# Nanobody mutations against a Nitrosopumilus output domain-containing protein

The target is a Nitrosopumilus output domain-containing protein from the TACK group.

Target sequence: MENYTVKRALVAVIIERTLNEFGKAEYREVENRLESEYGIYFTDCLENPEYFKRVIQDIYGNAHKQILEKINDYLGELREQKDYSDFIKILEHTN

Starting nanobody (both chains are numbered sequentially): QVQLQESGGGLVQAGGSLRLSCAASGNIGDIEAEGWYRQAPGKEREFVAGILRNGRLFYADSVKGRFTISRDNAKNTVYLQMNSLKPEDTAVYYCAVLAVYDDDGPRLHFYWGQGTQVTVSS

Folding the sequences together gives this model.
């Protein structure tokens, strides 16, 4: 369907839009932590879901679950494609 | 809902140009991405070009440098300028829009046009 570069960009847009709903200061903190701790950006989260999950857990605590739920909901029909569904499954993994 | 109408396809000799148009109507304020896909006989549909809400552009390697995607927000229309056309570009071209559908909370949904035939003769 979409090439992988497009998928990376769309996941980044979804993350950015979701995090902005939860506060601009926290959004920038996630951005900074991804870069400082892992050397990645929002455009790298599709292939690095565990790093993204760890950062949002640290910054948002228990509220990170609401962020994951919002990302999952916002994905919508994109979830029908394996790359996106795998992404969200890793984010939702409790173990 | 978003409704899409493609136009501009046709028959052209190799090396020629065509400009495809995709006019969007309906609830068009919530579009996150717009693009073009194509499907040749006996092949899977493939991505051609896309434009995100933030203006970022994407092209398949096979069309980079020959095709240009653009958007006219005043007309709610997306264009695909196809230059230096090759027989391999022969396909049905589909406009696609990724837009927010908000029934029980916002979520992304694909909308597709009916397709327009592009035929490049050698």
């Amino acid at each position: 369907m979409e090439n992988y570069t497009v998928k990376r960009a769309l996941v980044a847009v979804i993350i950015e839009r979701t995090l902005n709903e939860f506060g601009k200061a926290e959004y920038r903190e996630v951005e900074n932590r991804l870069e400082s701790e892992y050397g990645i950006y929002f455009t790298d989260c599709l292939e690095n879901p565990e790093y993204f999950k760890r950062v949002i857990q640290d910054i948002y605590g228990n509220a990170h679950k609401q962020i994951l739920e919002k990302i999952n909901d916002y994905l919508g029909e994109l979830r029908e494609q394996k790359d996106y569904s795998d992404f969200i499954k890793i984010l939702e993994h409790t173990n | 809902q978003v409704q899409l109408q493609e136009s501009g396809g046709g028959l052209v000799q190799a090396g020629g140009s065509l400009r495809l148009s995709c006019a969007a109507s309906g609830n068009i304020g919530d579009i996150e991405a717009e693009g073009w896909y194509r499907q040749a006989p006996g092949k899977e549909r493939e991505f051609v070009a896309g434009i995100l809400r933030n203006g970022r552009l994407f092209y398949a390697d096979s069309v980079k440098g020959r095709f240009t995607i653009s958007r006219d927000n005043a007309k709610n229309t997306v264009y695909l300028q196809m230059n230096s056309l090759k027989p391999e570009d022969t396909a049905v071209y589909y406009c696609a829009v990724l837009a927010v559908y908000d029934d029980d909370g916002p979520r992304l949904h694909f909308y597709w046009g009916q397709g327009t035939q592009v035929t490049v003769s050698s």

All structures and binding outcomes here are computer predictions, not measurements.

## CDR1 and the CDR3 contacts

Q: In round 1, should the binder mutation A33W be considered a predicted downgrade from the starting design?

A: No, an upgrade, and it is kept. Ala33 in CDR1 only grazes target Leu10, whereas tryptophan packs against target Val6. The larger side chain probably fills a hydrophobic gap, outweighing the loss of binder Val100's packing on target Tyr74.

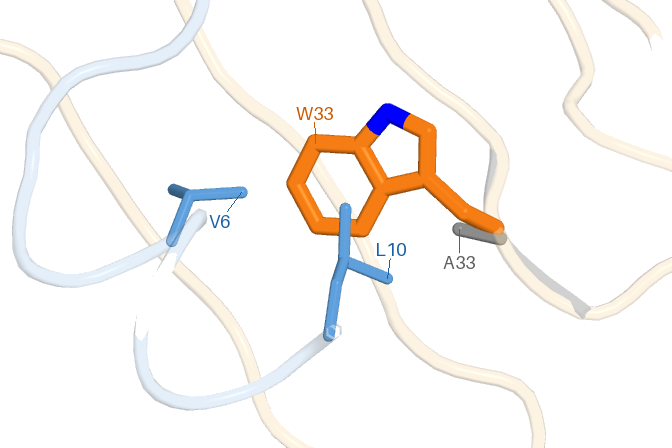
A33W beside target Val6 and Leu10, with the old side chain gray, the new one orange and target residues blue. Dashes in these pictures mark polar contacts in a single prediction; the text counts only contacts that most of the models share.

Q: Real talk, is E32Q/R107F/L108R bad news for predicted binding?

A: Yes, it suffers badly, and no reliable complex emerges. Binder Glu32 can no longer form its salt bridge with target Arg17, and a charge replaces Leu108, which packs on target Ile14 and Tyr74. Either could hurt, though neither is isolated. Binder Arg107 starts with only faint contacts.

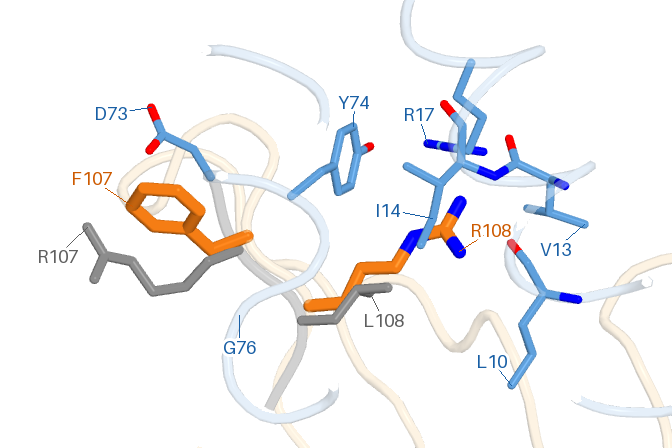
L108R and R107F laid onto the earlier pose, near target Ile14, Asp73 and Tyr74.

Q: Does L52R/F110E do anything to modelled binding at all?

A: Yes, it weakens it greatly, leaving the pose uncertain. Leu52 in CDR2 brushes target Ala9, Leu10 and Val13, while Phe110 in CDR3 packs on target Leu78. Both mutations bring charge to nonpolar surfaces, which may explain the loss.

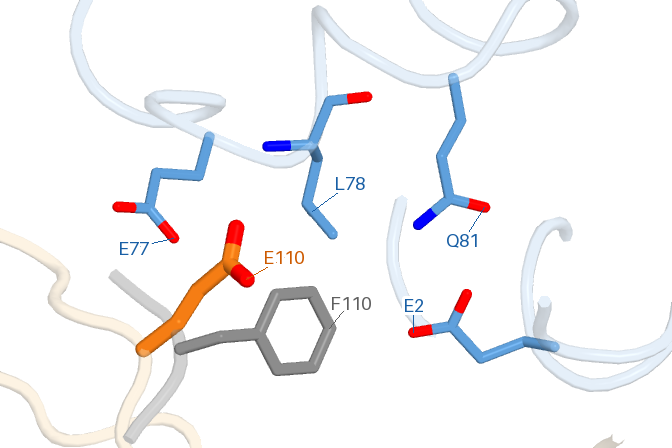
F110E laid onto the earlier pose, near target Glu2, Glu77 and Leu78.

Q: What is the predicted binding consequence of V100L/Y101I/D102S?

A: Enhanced binding, and all three CDR3 mutations carry forward. Leu100 packs on target Tyr74, which valine only skims, while binder Leu108 gives up its packing on that ring. Positions 101 and 102 make no lasting contact before or after. Leucine's longer reach is a plausible cause, but it is not tested alone.

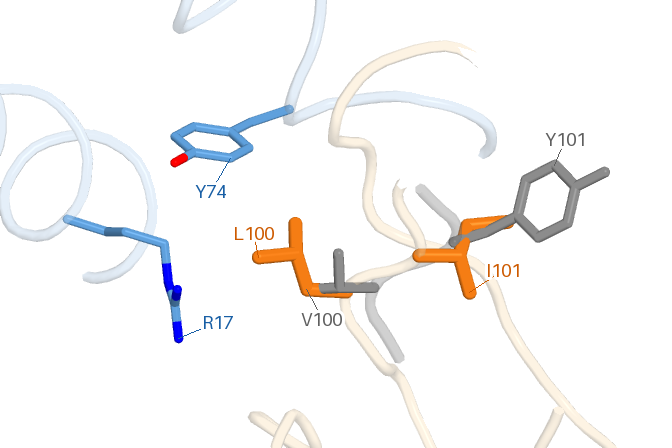
V100L and Y101I with target Arg17 and Tyr74.

Q: Should F110E alone be considered a predicted downgrade from the best design so far?

A: Yes, a large one. Binder Phe110 packs on target Leu78 and hydrogen-bonds through its backbone to target Glu77. Glutamate loses both contacts and sits near the similarly charged target Glu2. Binder Leu108 also loses its backbone bond to target Glu77, suggesting that the ring anchors this stretch of CDR3.

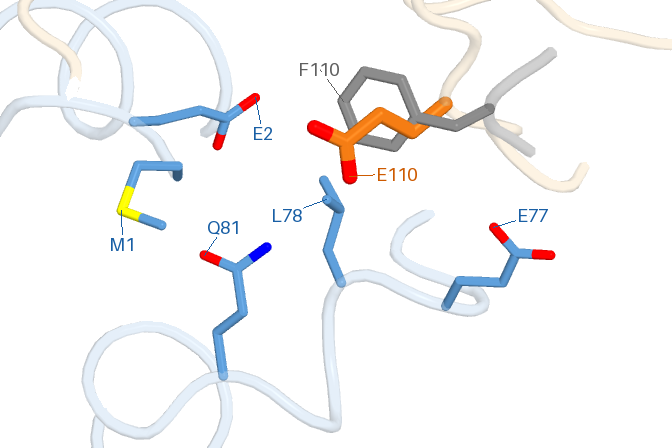
F110E with target Glu2, Glu77 and Leu78.

## CDR2 and the end of CDR3

Q: Is L52Y/L108V/H109Y bad news for predicted binding?

A: Yes, it drops sharply, with no dependable pose. Binder Leu108 packs on target Ile14, and binder His109 packs on and hydrogen-bonds to target Glu77. Those contacts may be disturbed, or tyrosine may crowd position 52, but the effects cannot be separated.

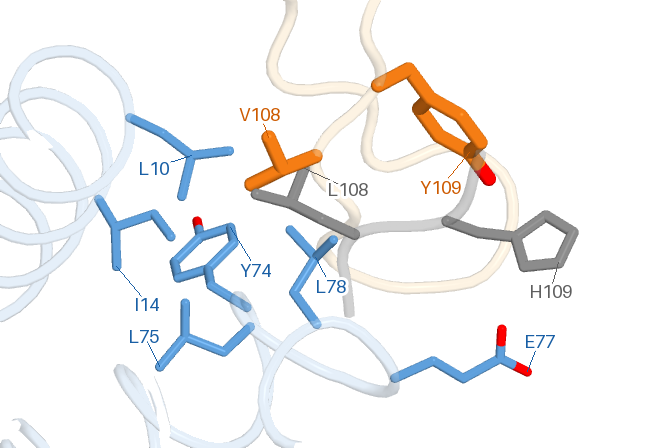
L108V and H109Y with target Ile14, Tyr74 and Glu77.

Q: Does R56T/P106V change modelled binding at all?

A: Yes, it weakens it. In CDR2, Thr56 loses arginine's light touch on target Ala9 and Thr43. In CDR3, Val106 packs on target Asp73 instead of Tyr74. Proline may be useful both for lying against that ring and for stiffening the loop.

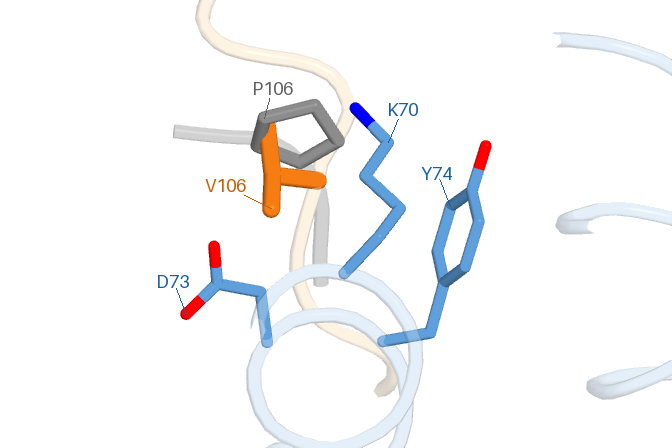
P106V with target Lys70, Asp73 and Tyr74.

Q: How would you summarise the predicted effect of E34T/L108I/F110E?

A: Much reduced binding, in a shifted pose. Binder Ile108 packs on target Leu10 and Ile14 but lacks leucine's backbone bonds, and Glu110 merely grazes target Met1. Binder position 34 has no stable contact either way. F110E is the likely cause, since it is very costly alone.

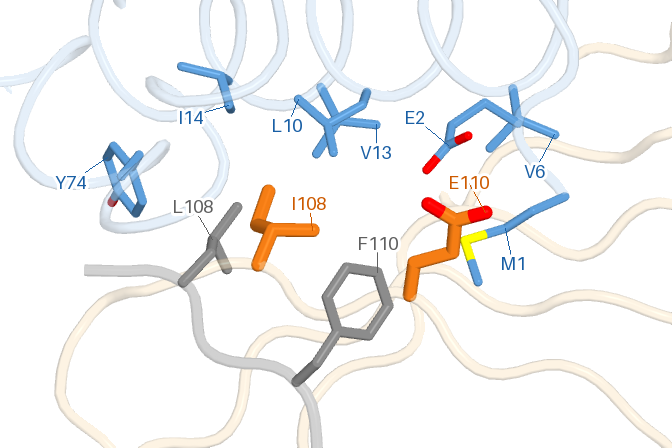
L108I and F110E with target Met1, Glu2, Leu10 and Ile14.

Q: Is L52I/R53E/R56N a predicted downgrade from the best design so far?

A: Yes, a downgrade. In CDR2, Ile52 packs more fully than leucine on target Ala9, Leu10 and Val13, and Glu53 removes a positive charge near target Arg17. Asn56 loses only faint contacts. These changes look mostly favorable, so the contacts do not explain the result.

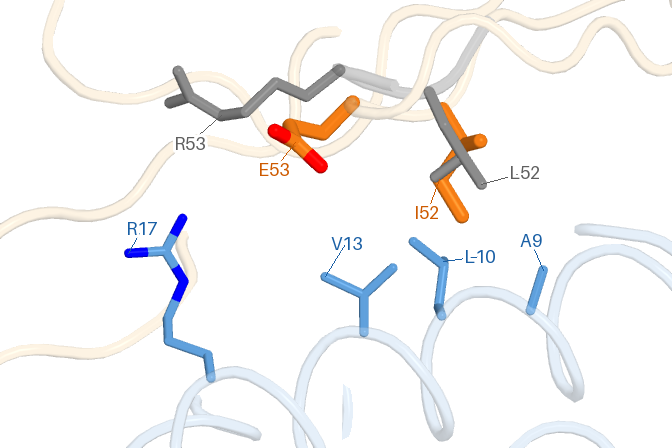
L52I and R53E with target Ala9, Leu10, Val13 and Arg17.

Q: Real talk, does W33I/L52F/H109E spell trouble for predicted binding?

A: Yes, serious trouble, and no trustworthy pose is found. The binder gives up Trp33, which by now packs on target Val6 and Leu10, and swaps His109 for an acid beside the acidic target Glu77. A ring also enters position 52. Blame cannot be assigned to any one mutation.

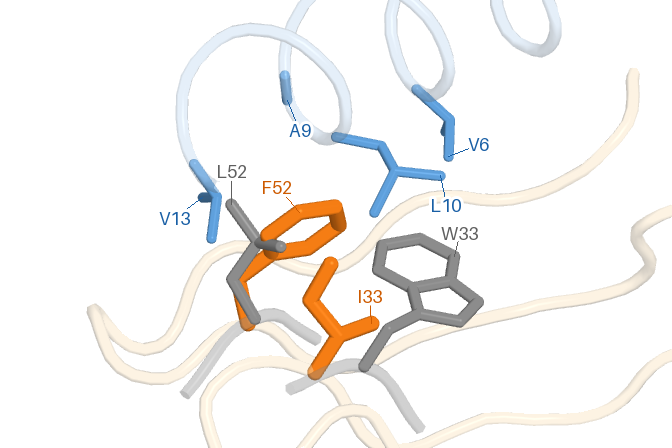
L52F and W33I with target Val6, Ala9, Leu10 and Val13.

Q: Does L52R on its own do anything to modelled binding?

A: Yes, it weakens it severely, and the complex becomes uncertain. Binder Leu52 rests lightly on target Ala9, Leu10 and Val13. With the neighboring binder residues as they are, a long, charged side chain apparently cannot be accommodated there.

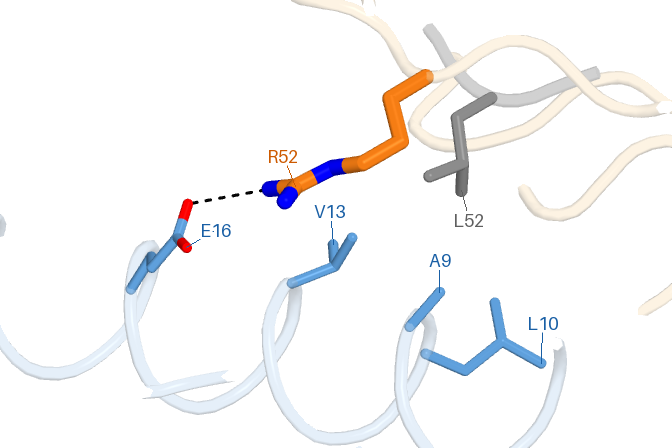
L52R with target Ala9, Leu10, Val13 and Glu16.

Q: What is the predicted binding consequence of W33I/L52R/L108I?

A: Enhanced binding, and this becomes the best design so far. The pose shifts. Binder Ile33 packs on target Ala9 and Val13 instead of Val6 and Leu10, and binder Arg52 packs on target Val13 and forms a salt bridge with Glu16. Binder Ile108 packs on target Ile14 and Leu78, without leucine's backbone bonds.

Binder Leu100 also gains packing on target Val13 and a backbone hydrogen bond to Arg17, while binder His109 lets go of target Glu77. Since L52R fares so poorly alone, its benefit seems to depend on its partners. Perhaps shrinking position 33 makes room for it.

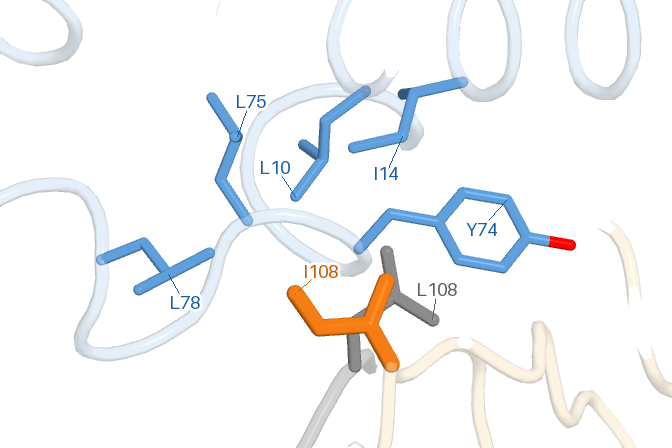
L108I with target Leu10, Ile14, Tyr74 and Leu78.

Q: Should L57A/H109E count as a predicted downgrade from the best design so far?

A: No, an upgrade, and both mutations stay. Neither position 57 in CDR2 nor 109 in CDR3 holds a target contact before or after, so any effect is probably indirect. Binder Ile108 moves its packing from target Leu78 to Leu10. An acid at 109 may be tolerable now that this position no longer engages target Glu77.

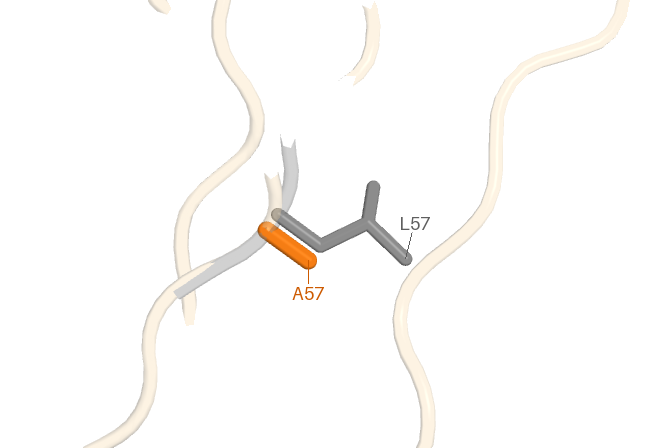
L57A, with no target residue close enough to be drawn.

## The loops facing target Val13, Arg17 and Tyr74

Q: Is R52L/I101L/I108V bad news for predicted binding?

A: Yes, it suffers. Binder Leu52 loses the salt bridge to target Glu16 and only brushes Ala9 and Val13. The smaller Val108 keeps target Leu10 but trades Ile14 and Tyr74 for Leu78. Binder position 101 skims target Tyr74 either way, so the other two mutations are the likelier causes.

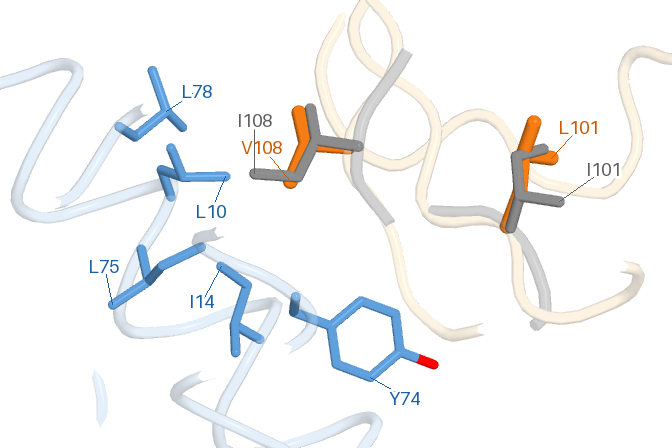
I108V and I101L with target Leu10, Ile14, Tyr74 and Leu78.

Q: Does R52Y/R56L/P106Y make any difference to modelled binding?

A: Yes, it weakens it. Binder Tyr52 packs on target Ala9, Val13 and Thr43 but cannot replace the salt bridge to Glu16. Binder Leu56 loses a faint contact with target Thr43, while Tyr106 keeps proline's partners, target Lys70, Asp73 and Tyr74. Binder Arg53 also moves near the positive target Arg17, so less favorable charge pairing may be responsible.

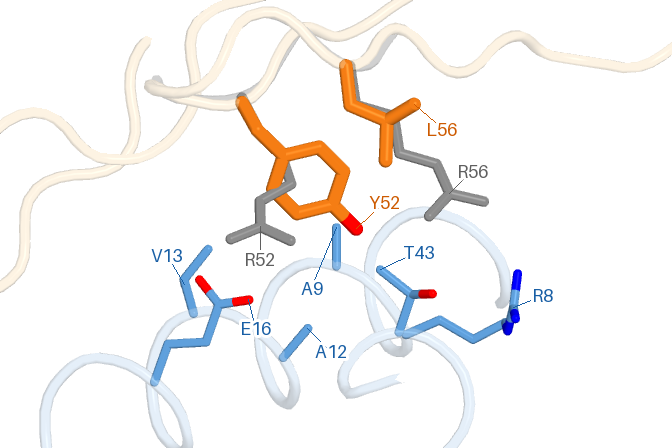
R52Y and R56L with target Ala9, Val13, Glu16 and Thr43.

Q: In short, what is I33V/P106K/I108L predicted to do to binding?

A: Reduce it greatly. Binder Val33 loses isoleucine's packing on target Ala9 and Val13. Binder Lys106 gains a salt bridge with target Glu21 but lies near the positive Lys70. Binder Leu108 leaves target Leu10 and Ile14, packing on Tyr74, Leu75 and Leu78. The new salt bridge apparently cannot offset the lost hydrophobic fit.

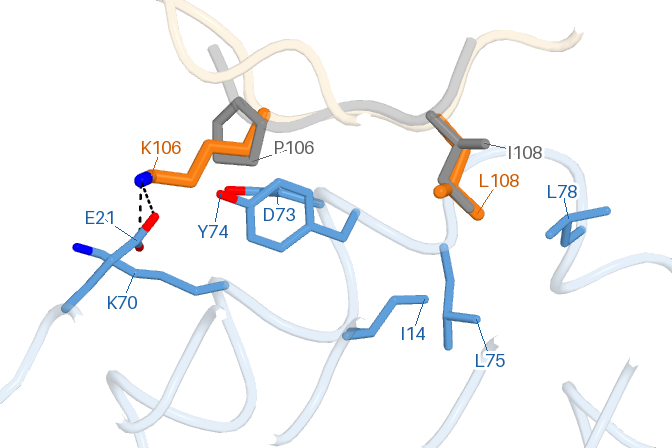
I108L and P106K with target Ile14, Glu21, Lys70, Tyr74 and Leu78.

Q: Is L98I/I101W/R107K a predicted downgrade from the best design so far?

A: No, essentially a lateral move, and it is not adopted. In CDR3, Ile98 keeps leucine's packing on target Leu10, while positions 101 and 107 remain marginal. Binder Asp30 gains a salt bridge with target Arg17, but binder Ile108 trades target Ile14 and Tyr74 for Leu78. Gains and losses may cancel.

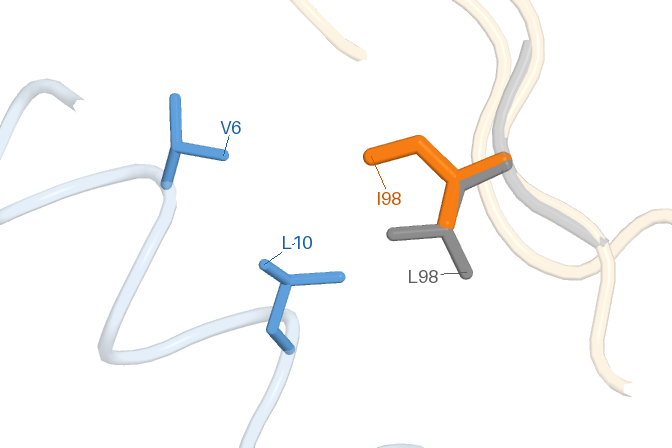
L98I with target Val6 and Leu10.

Q: Real talk, is G105E bad news for predicted binding?

A: No, it is neutral news, and glycine stays. This CDR3 position has no persistent target contact with either residue. Binder Ser102 gains hydrogen bonds to target Arg17, Glu21 and Tyr74, yet they bring no clear benefit, perhaps because exposed polar groups bond about as well with water.

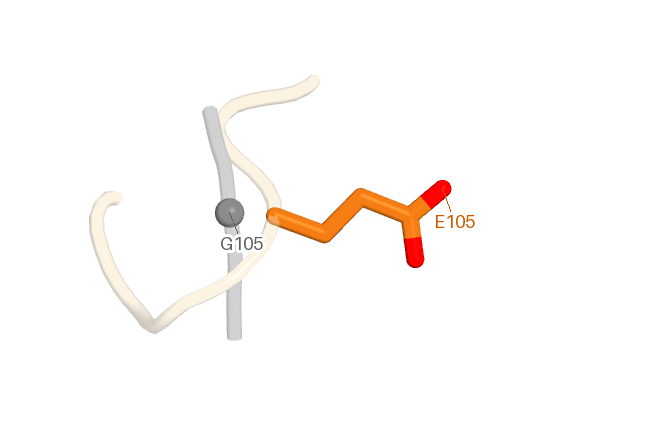
G105E, with no target residue near enough to be drawn.

Q: Does E32D/S102G do anything to modelled binding?

A: Yes, it weakens it, and it is set aside. In CDR1, Asp32 still packs on target Val13 but loses the salt bridge to Arg17, probably because it is one carbon shorter. Gly102 loses a slight contact with target Glu21 and may loosen CDR3, where Ile108 stops packing on target Ile14.

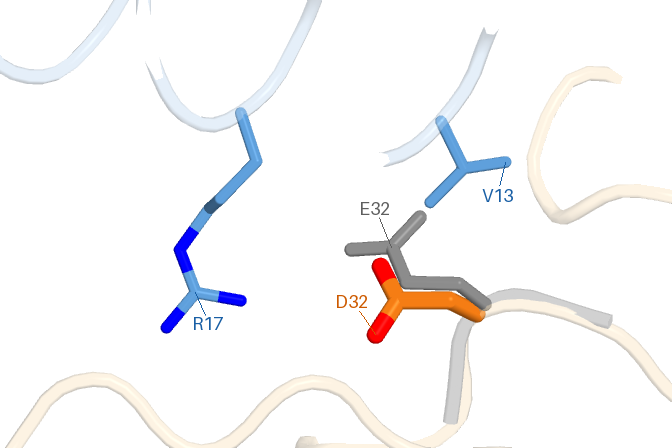
E32D with target Val13 and Arg17.

## The whole interface

The best design overall comes from round 13 and carries A33I/L52R/L57A/V100L/Y101I/D102S/L108I/H109E. It is predicted to bind far better than the start, with a confidently modelled interface.

Final sequence: QVQLQESGGGLVQAGGSLRLSCAASGNIGDIEIEGWYRQAPGKEREFVAGIRRNGRAFYADSVKGRFTISRDNAKNTVYLQMNSLKPEDTAVYYCAVLALISDDGPRIEFYWGQGTQVTVSS

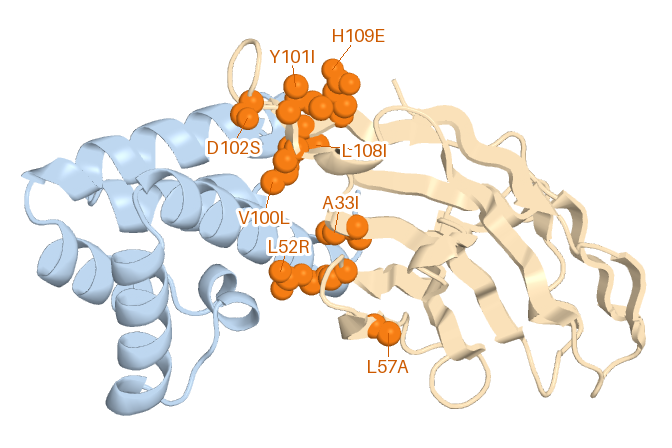
The final complex, with the target pale blue, the binder pale orange and side chains that differ from the start as orange spheres.

The predictions favor hydrophobic cover along the target helix bearing Val6, Ala9, Leu10, Val13 and Ile14. Binder Ile33, Leu100 and Ile108 supply much of it, along with leucine or isoleucine at 98, while Leu100, Ile108 and Pro106 also pack on target Tyr74. Binder Phe47 and Phe58 cover target Val6, and binder Tyr37 hydrogen-bonds to target Glu2.

Beside this patch, the predictions favor long, charged side chains: binder Glu32 for target Arg17, and binder Arg52 for target Glu16. The arginine helps only in the company of Ile33 and Ile108, so such mutations are best judged together.

The clearest thing to avoid is an acid at binder position 110, at least in the earlier pose where it is tested. Variants that shorten Glu32, Ile33 or Ile108, or replace Pro106 or Arg56, also fare worse, though always alongside other mutations. Extra polar contacts at the rim bring no predicted gain by themselves.